Mutating a minibinder against a DUF6165 family protein

The target was a DUF6165 family protein from Alphaproteobacteria.

Target sequence: MRLKIDVSPGEVIDKLVILSIKAAHIDAADKLAHVRREMAALEEVVGPVVRGHDALPPLIAELREINQALWDIEDALRVHEGKADFGPDFVARARLVYQTNDRRAAVKAKINDLLGSDIAEQKAYSV

Starting binder sequence: GKTREELRAVARALLAILREREEEATDETERERIRKIRERGAAAIEKAMEEGEETLAKGIVELLRFLFDLFRR

Structure prediction before any mutation:
């Protein structure tokens, strides 16, 4: 029995973007192959939708920049932790996490608005 | 003090992100895992407010580690 999961198109595309960033940081061949297999599965769903909507690639690019920023903020916070430096700079960088996440949520909402239920409806029919 | 209140505000905002990810989770096992971390984190933050800024900052680091694990999934 296969589980059916309803997801928003913004969530699916966000996952694909996150996997692409993750793949750029993986050295181990077996872990990279796993990530690429998961990406291929999501691309099979996302690819036709992107080809049908010219406004989507700029939103995907913005989402990638935001997710890359979150990745970089984590690296900076790990430096603060390593120095036990929890002063104003730590607080400001920790604030960037939720400020940047708000930007991520806004872009996901724009993607959802653009696509309505296209990806969710496609997924339901494909199952 | 002022720094402690700023750290508490950060902690509460990070806990709100965990609730967002809990609501977005499509798998019930993952949703329950996030919920338990969020609830435990909220309790730890309230306790850390009594203990001081360093304990609170360490609690925030714990929340951040989990959040970044979620962001990178």
């Amino acid at each position: 029995m296969r589980l059916k999961i309803d997801v928003s198109p913004g969530e699916v595309i966000d996952k694909l973007v996150i996997l692409s960033i993750k793949a750029a940081h993986i050295d181990a061949a077996d872990k990279l192959a796993h990530v690429r297999r998961e990406m291929a599965a999501l691309e099979e769903v996302v690819g036709p939708v992107v080809r049908g909507h010219d406004a989507l690639p700029p939103l995907i690019a913005e989402l990638r920049e935001i997710n890359q920023a979150l990745w970089d903020i984590e690296d900076a916070l790990r430096v603060h932790e390593g120095k036990a430096d929890f002063g104003p700079d730590f607080v400001a960088r920790a604030r960037l996490v939720y400020q940047t996440n708000d930007r991520r949520a806004a872009v996901k909402a724009k993607i959802n608005d653009l696509l309505g239920s296209d990806i969710a409806e496609q997924k339901a029919y494909s199952v | 003090g002022k720094t402690r209140e700023e750290l508490r505000a950060v902690a509460r905002a990070l806990l709100a992100i965990l609730r967002e990810r809990e609501e977005e989770a499509t798998d019930e096992t993952e949703r329950e895992r996030i919920r338990k971390i969020r609830e435990r984190g909220a309790a730890a933050i309230e306790k850390a407010m009594e203990e001081g800024e360093e304990t609170l900052a360490k609690g925030i680091v714990e929340l951040l580690r989990f959040l970044f694990d979620l962001f990178r999934r």

All structures and outcomes described here were predicted by computation, and none was measured.

The first step was Leu14Asn/Phe68Trp. Leu14, in the binder's first helix, touched target Val97, while Phe68, in its third helix, lay against target Ile73, Glu74, Leu77 and Val97. Predicted binding was greatly reduced relative to the starting design. Asn14 met target Tyr98, and Trp68 met target Leu70 and Glu74. Both had left Val97, so lost hydrophobic packing was a likely cause, though neither mutation could be blamed alone.

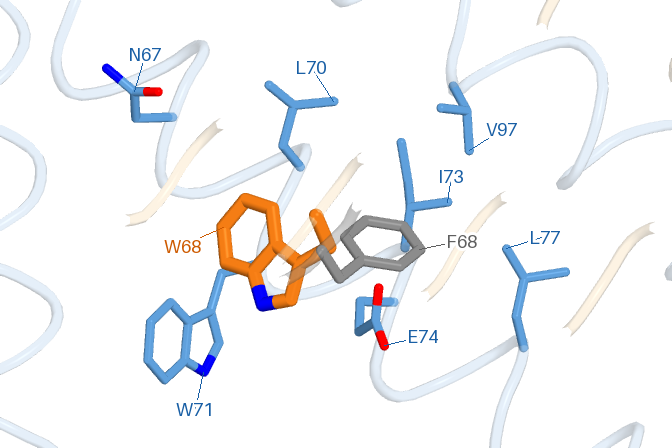
Phe68Trp near target Leu70, Glu74, Leu77 and Val97, with the old side chain gray, the new one orange and target residues blue. These views use one predicted model apiece and draw its polar contacts as dashes; some don't hold up in repeat predictions, and the text doesn't count them.

Next came Leu64Tyr/Arg72Tyr, in the third helix. Leu64 touched target Leu77 and Val97. Arg72 formed salt bridges with target Glu74 and Asp75 and hydrogen bonds with target Lys22 and Trp71. The pair sharply reduced predicted binding. The binder shifted, with Tyr64 reaching target Glu81 and Phe90 but leaving Val97, and Tyr72 meeting target Leu70 and Arg104. Added bulk and lost salt bridges may both have contributed.

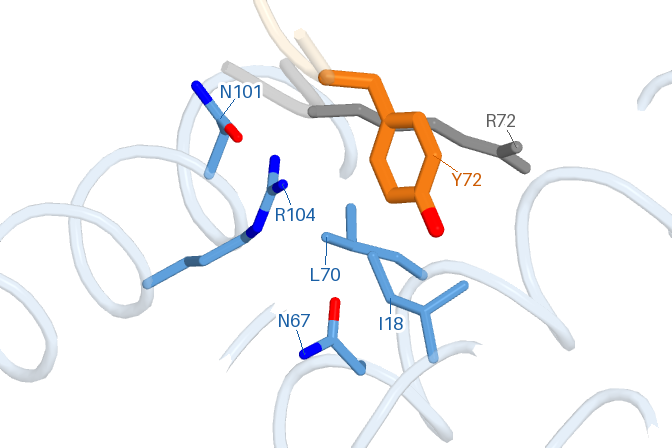
Arg72Tyr near target Leu70 and Arg104, with the old binder laid onto the new pose.

Glu6His changed a first-helix residue that only grazed target Val91 and Arg95. Predicted binding was reduced. His6 brushed Val91 alone, and binder Phe68 lost touch with target Ile73. The glutamate's negative charge may have attracted Arg95 even without close contact.

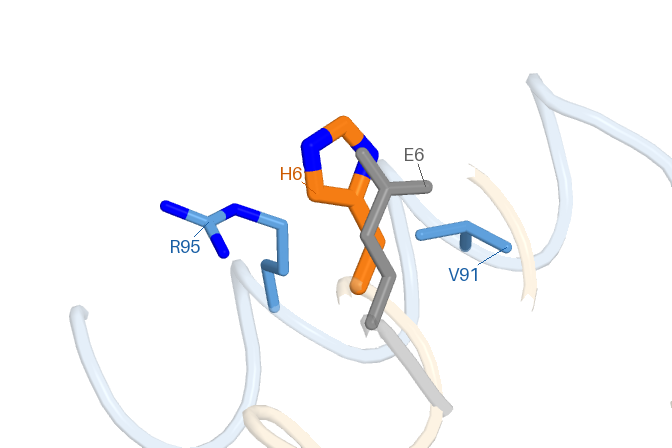
Glu6His beside target Val91 and Arg95.

Phe68Asn replaced the ring lying against target Ile73, Glu74, Leu77 and Val97 with a small amide. This greatly reduced predicted binding, and the binder could no longer be placed reliably. A polar side chain probably could not substitute for the ring on this mostly hydrophobic patch.

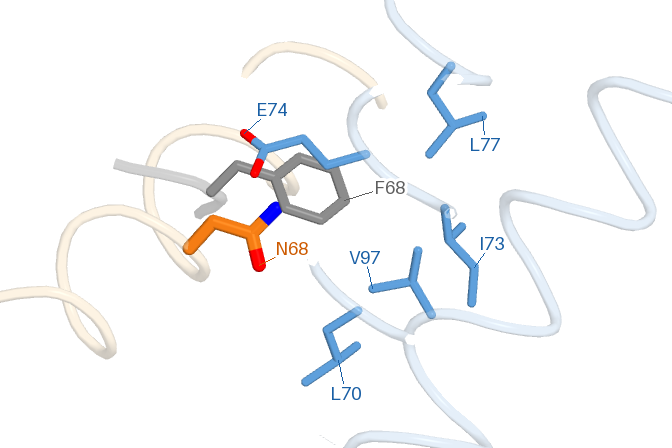
Phe68Asn with target Ile73, Glu74, Leu77 and Val97.

Phe68Val/Arg73Phe altered the same ring along with the binder's last residue, whose link to target Lys15 was a backbone hydrogen bond. Predicted binding was again much reduced, and the arrangement of the complex was uncertain. Valine may have been too short for the patch, but its effect was not isolated.

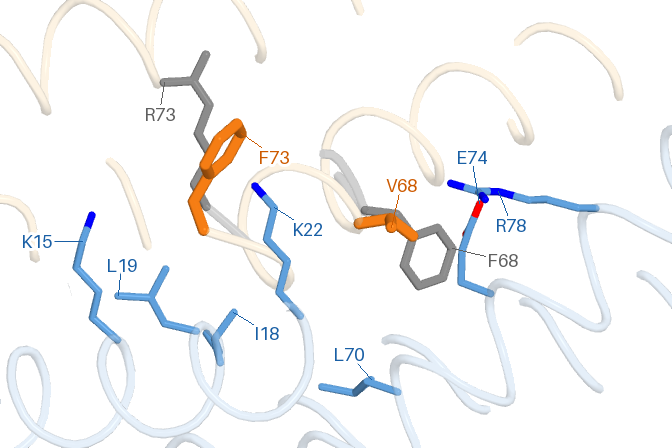
Phe68Val/Arg73Phe with target Lys15, Ile18, Leu70 and Glu74.

In Arg21Glu/Phe68Arg, the ring on that patch became arginine, and the charge was reversed at a first-helix position close to the positive target Arg104. Predicted binding was essentially unchanged, so the starting design remained the running best. Glu21 formed a salt bridge with Arg104, while Arg68 touched only target Glu74. Turning repulsion into attraction may have offset the lost packing, since a neutral result can hide opposing effects.

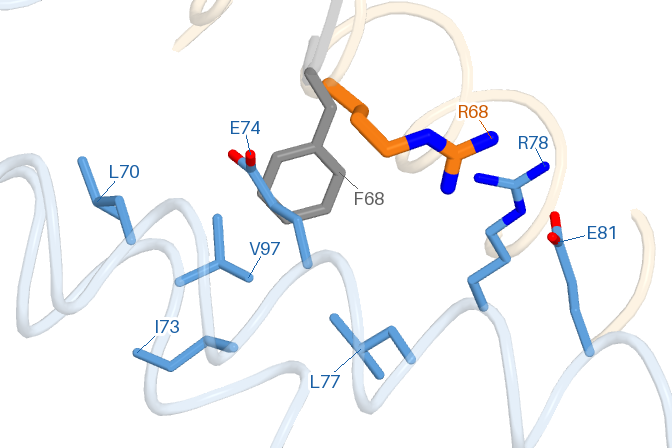
Phe68Arg among target Glu74, Leu77 and Val97.

Thr26Pro changed a binder loop residue resting on target Ile5 and Val7. It left predicted binding about the same and was not kept. Pro26 made no lasting contact, suggesting that the threonine's packing had contributed little.

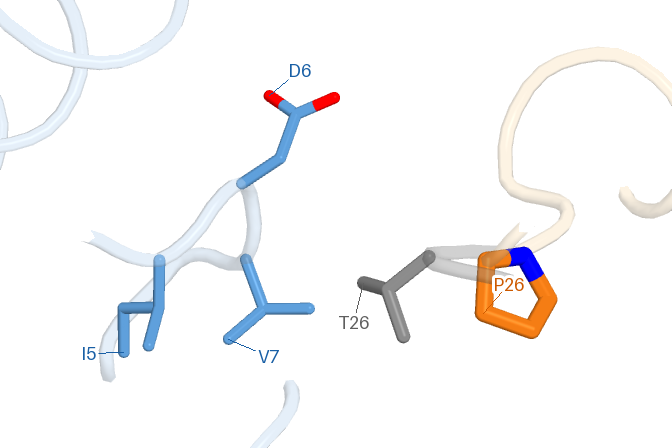
Thr26Pro near target Ile5, Asp6 and Val7.

Arg72Lys exchanged one positive residue for another at the position that paired with target Glu74 and Asp75 and leaned on target Trp71. Predicted binding improved, and this became the running best. Lys72 kept the Glu74 salt bridge, the Trp71 packing and the backbone hydrogen bond with target Lys22, but lost the Asp75 bridge and the hydrogen bond to Trp71. These contacts did not explain the gain.

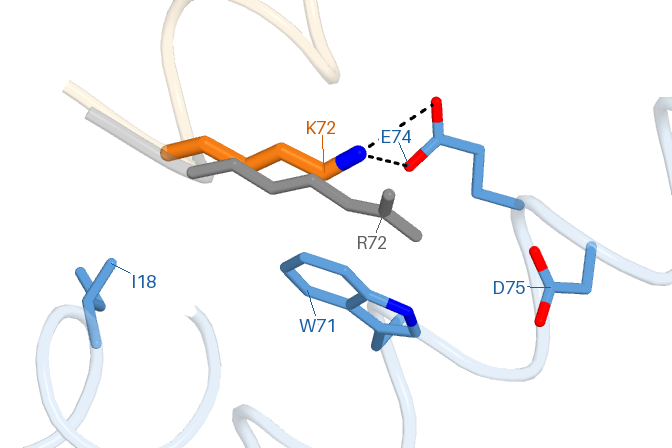
Arg72Lys beside target Trp71, Glu74 and Asp75.

With Lys72 in place, the next step was Leu64Asp/Phe68Ile. Both original residues covered target Leu77 and Val97. A large reduction in predicted binding followed. Asp64 still touched Leu77 but sat near the negative target Glu74, which was now Ile68's only partner. Charge repulsion and lost packing on Val97 were both plausible causes.

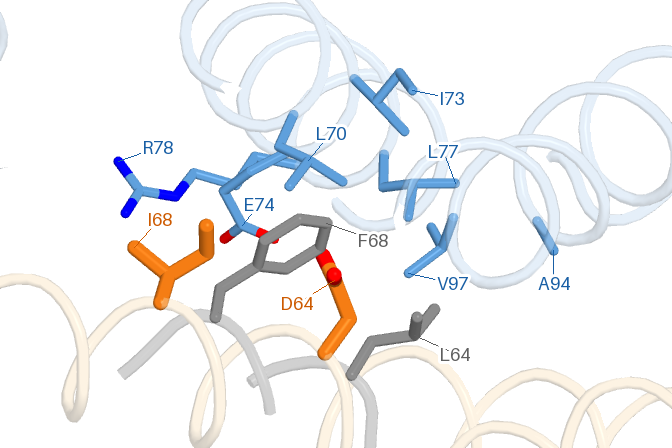
Leu64Asp/Phe68Ile near target Glu74, Leu77 and Val97.

Phe71Trp enlarged a third-helix ring that touched target Leu70, Val97, Asn101 and Arg104. The mutation improved predicted binding and joined Lys72 in the running best. The new ring lay against target Ile18, Asn67, Leu70 and the target's own Trp71, and hydrogen-bonded to Asn67. Tryptophan offers a broader surface and a ring NH that phenylalanine lacks, and both probably suited this partly polar site.

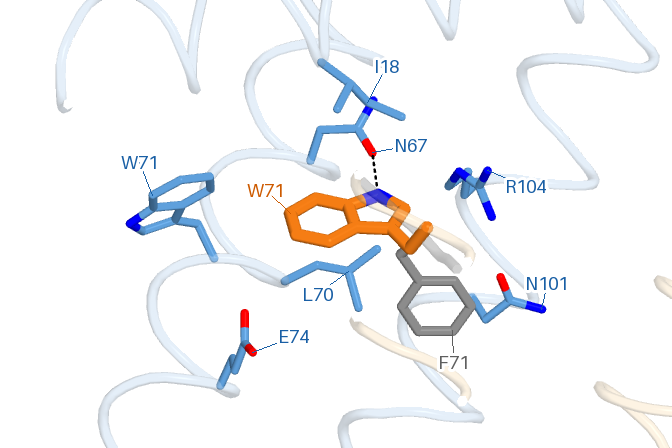
Phe71Trp among target Ile18, Asn67, Leu70 and Trp71.

Phe68Met put a flexible chain in place of the ring, which now touched target Leu70, Glu74, Leu77 and Val97. Predicted binding was strongly reduced. Met68 retained only Glu74, suggesting that hydrophobic character was not enough and that the ring's shape mattered.

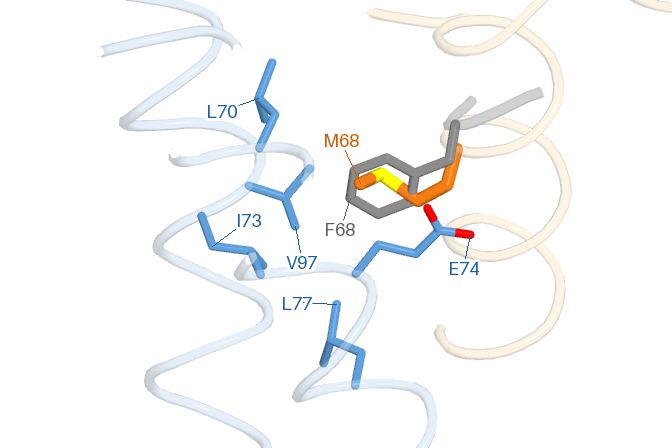
Phe68Met with target Leu70, Glu74, Leu77 and Val97.

Ile17Thr/Trp71Ile changed a first-helix residue touching target Tyr98 and Asn101, together with the tryptophan bonded to target Asn67. Predicted binding was roughly unchanged, and the running best stood. Thr17 only skimmed its former partners, while Ile71 touched target Leu70 and Arg104. Binder Leu14 and Phe68 gained contacts with target Tyr98 and Ile73, respectively, which perhaps compensated.

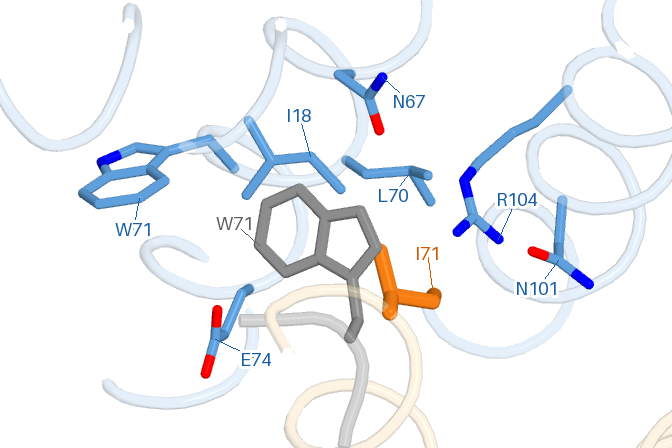
Trp71Ile near target Asn67, Leu70 and Arg104.

Arg73Met removed the side-chain charge from the terminal residue bonded to target Lys15. There was no appreciable change in predicted binding, and arginine stayed. Met73 made the same hydrogen bond, presumably because a backbone bond depends little on the side chain.

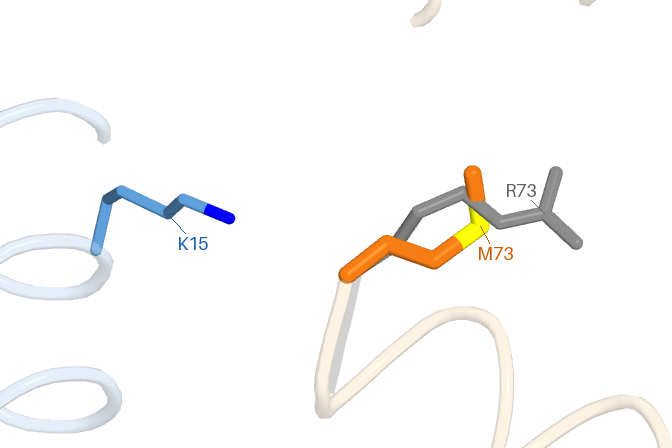
Arg73Met beside target Lys15.

Glu6Phe placed a ring where the glutamate lightly touched target Val91 and Arg95. It reduced predicted binding. Phe6 grazed only Val91, and binder Leu7 lost its contact with target Phe90. As with histidine, losing the attraction to Arg95 was a plausible reason.

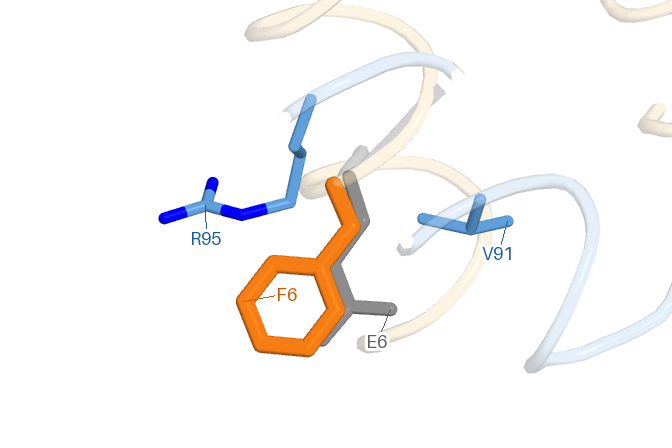
Glu6Phe beside target Val91 and Arg95.

Thr3His/Ile17Val changed two first-helix residues. Thr3 had no stable partner, and Ile17 touched target Tyr98 and Asn101. Predicted binding improved, and both mutations were carried forward. His3 hydrogen-bonded to the backbone of target Phe86 and rested on Gly87 in the same loop. Val17 kept Tyr98, and binder Glu6 gained a salt bridge with target Arg95. Firmer anchoring of the helix's start may have helped, although neither mutation was tested alone.

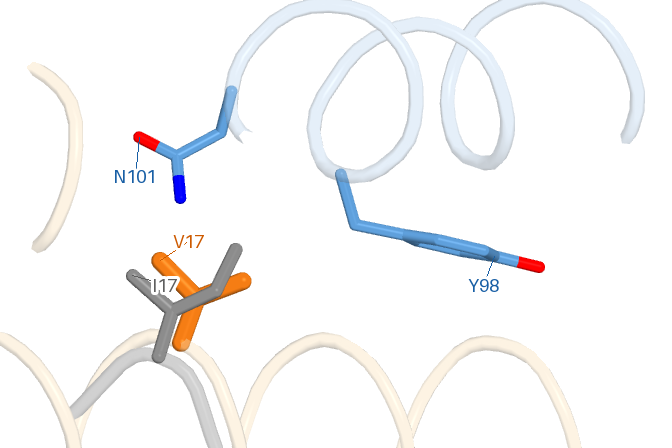
Ile17Val near target Tyr98 and Asn101.

Lys72Asp reversed the charge of a residue that paired with target Glu74, contacted target Lys22 and Trp71, and lay near the positive target Arg78. Predicted binding was greatly reduced. Asp72 touched only target Lys15, and binder Trp71 lost its hold on target Ile18 and Asn67. The target's acidic Glu74 and Asp75 probably repelled the aspartate, disturbing its neighbor too.

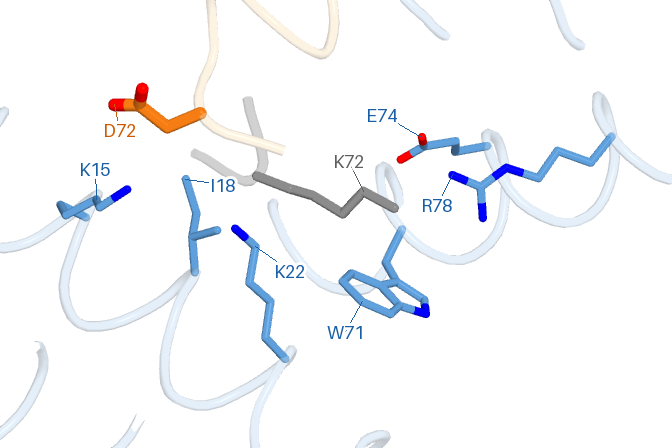
Lys72Asp with target Lys15, Trp71, Glu74 and Arg78.

Val61Ala trimmed a third-helix residue touching target Glu81 and Phe90. Predicted binding stayed about level, and valine was retained. Ala61 kept only Glu81, a loss perhaps tolerated because other binder residues still covered Phe90.

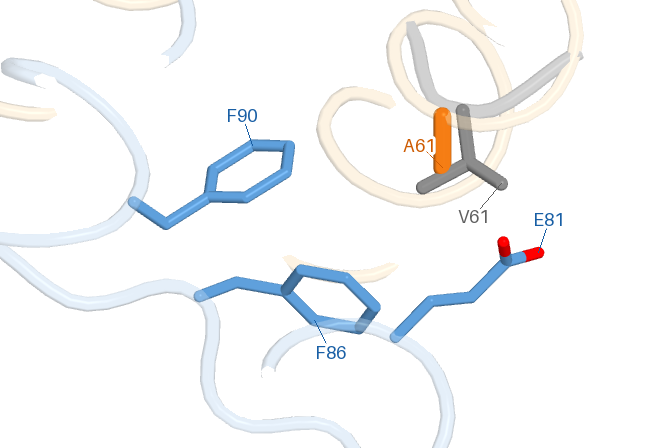
Val61Ala near target Glu81, Phe86 and Phe90.

Ala13Asn/Arg21Trp altered the first helix where Ala13 touched target Tyr98 and Arg21 sat near target Arg104. Improved predicted binding made this the running best. Asn13 stayed on Tyr98, while Trp21 lay against target Asn101 and hydrogen-bonded to it. Binder Leu14 also reached Tyr98, and binder Thr26 bonded to the backbone of target Asp6. Relief of charge repulsion and the added contacts were likely contributors, but the credit belonged to the pair.

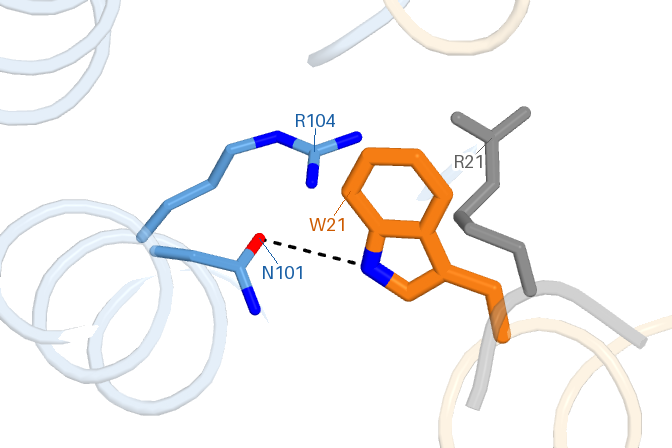
Arg21Trp beside target Asn101 and Arg104.

The overall best design carried Thr3His/Ala13Asn/Ile17Val/Arg21Trp/Phe71Trp/Arg72Lys. Its predicted binding was greatly improved over the start, and its interface was modelled with confidence.

Final binder sequence: GKHREELRAVARNLLAVLREWEEEATDETERERIRKIRERGAAAIEKAMEEGEETLAKGIVELLRFLFDLWKR

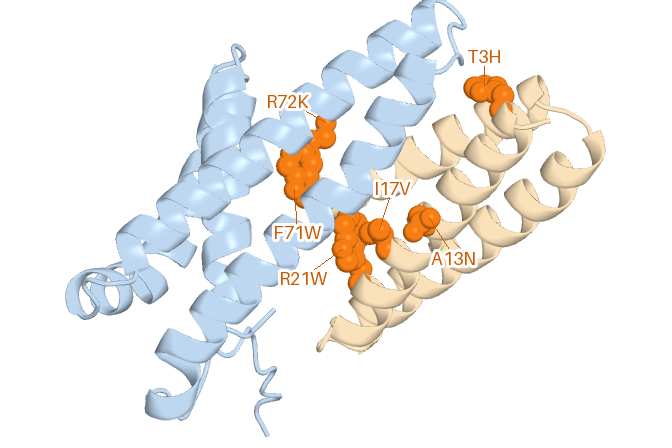
The final complex, with the target pale blue, the binder pale orange and side chains that differ from the start as orange spheres.

The predictions favored a hydrophobic center, with binder Leu14, Leu64 and Phe68 gathered around target Val97. The evidence was strongest for phenylalanine at 68, whose replacement was tolerated only when arginine there came with Arg21Glu. Around this center, they favored tryptophan at binder position 71, although isoleucine was tolerated alongside Ile17Thr; a positive residue at 72, preferably lysine, facing target Glu74; and glutamate at 6, facing target Arg95. In the binder's first helix, His3 with Val17 and Asn13 with Trp21 were favored as pairs, while elsewhere positions 26, 61 and 73 each tolerated a substitution. The changes to avoid were asparagine or methionine at 68, aspartate at 72, rings at 6 and, on evidence from paired mutations only, replacement of the leucines at 14 and 64.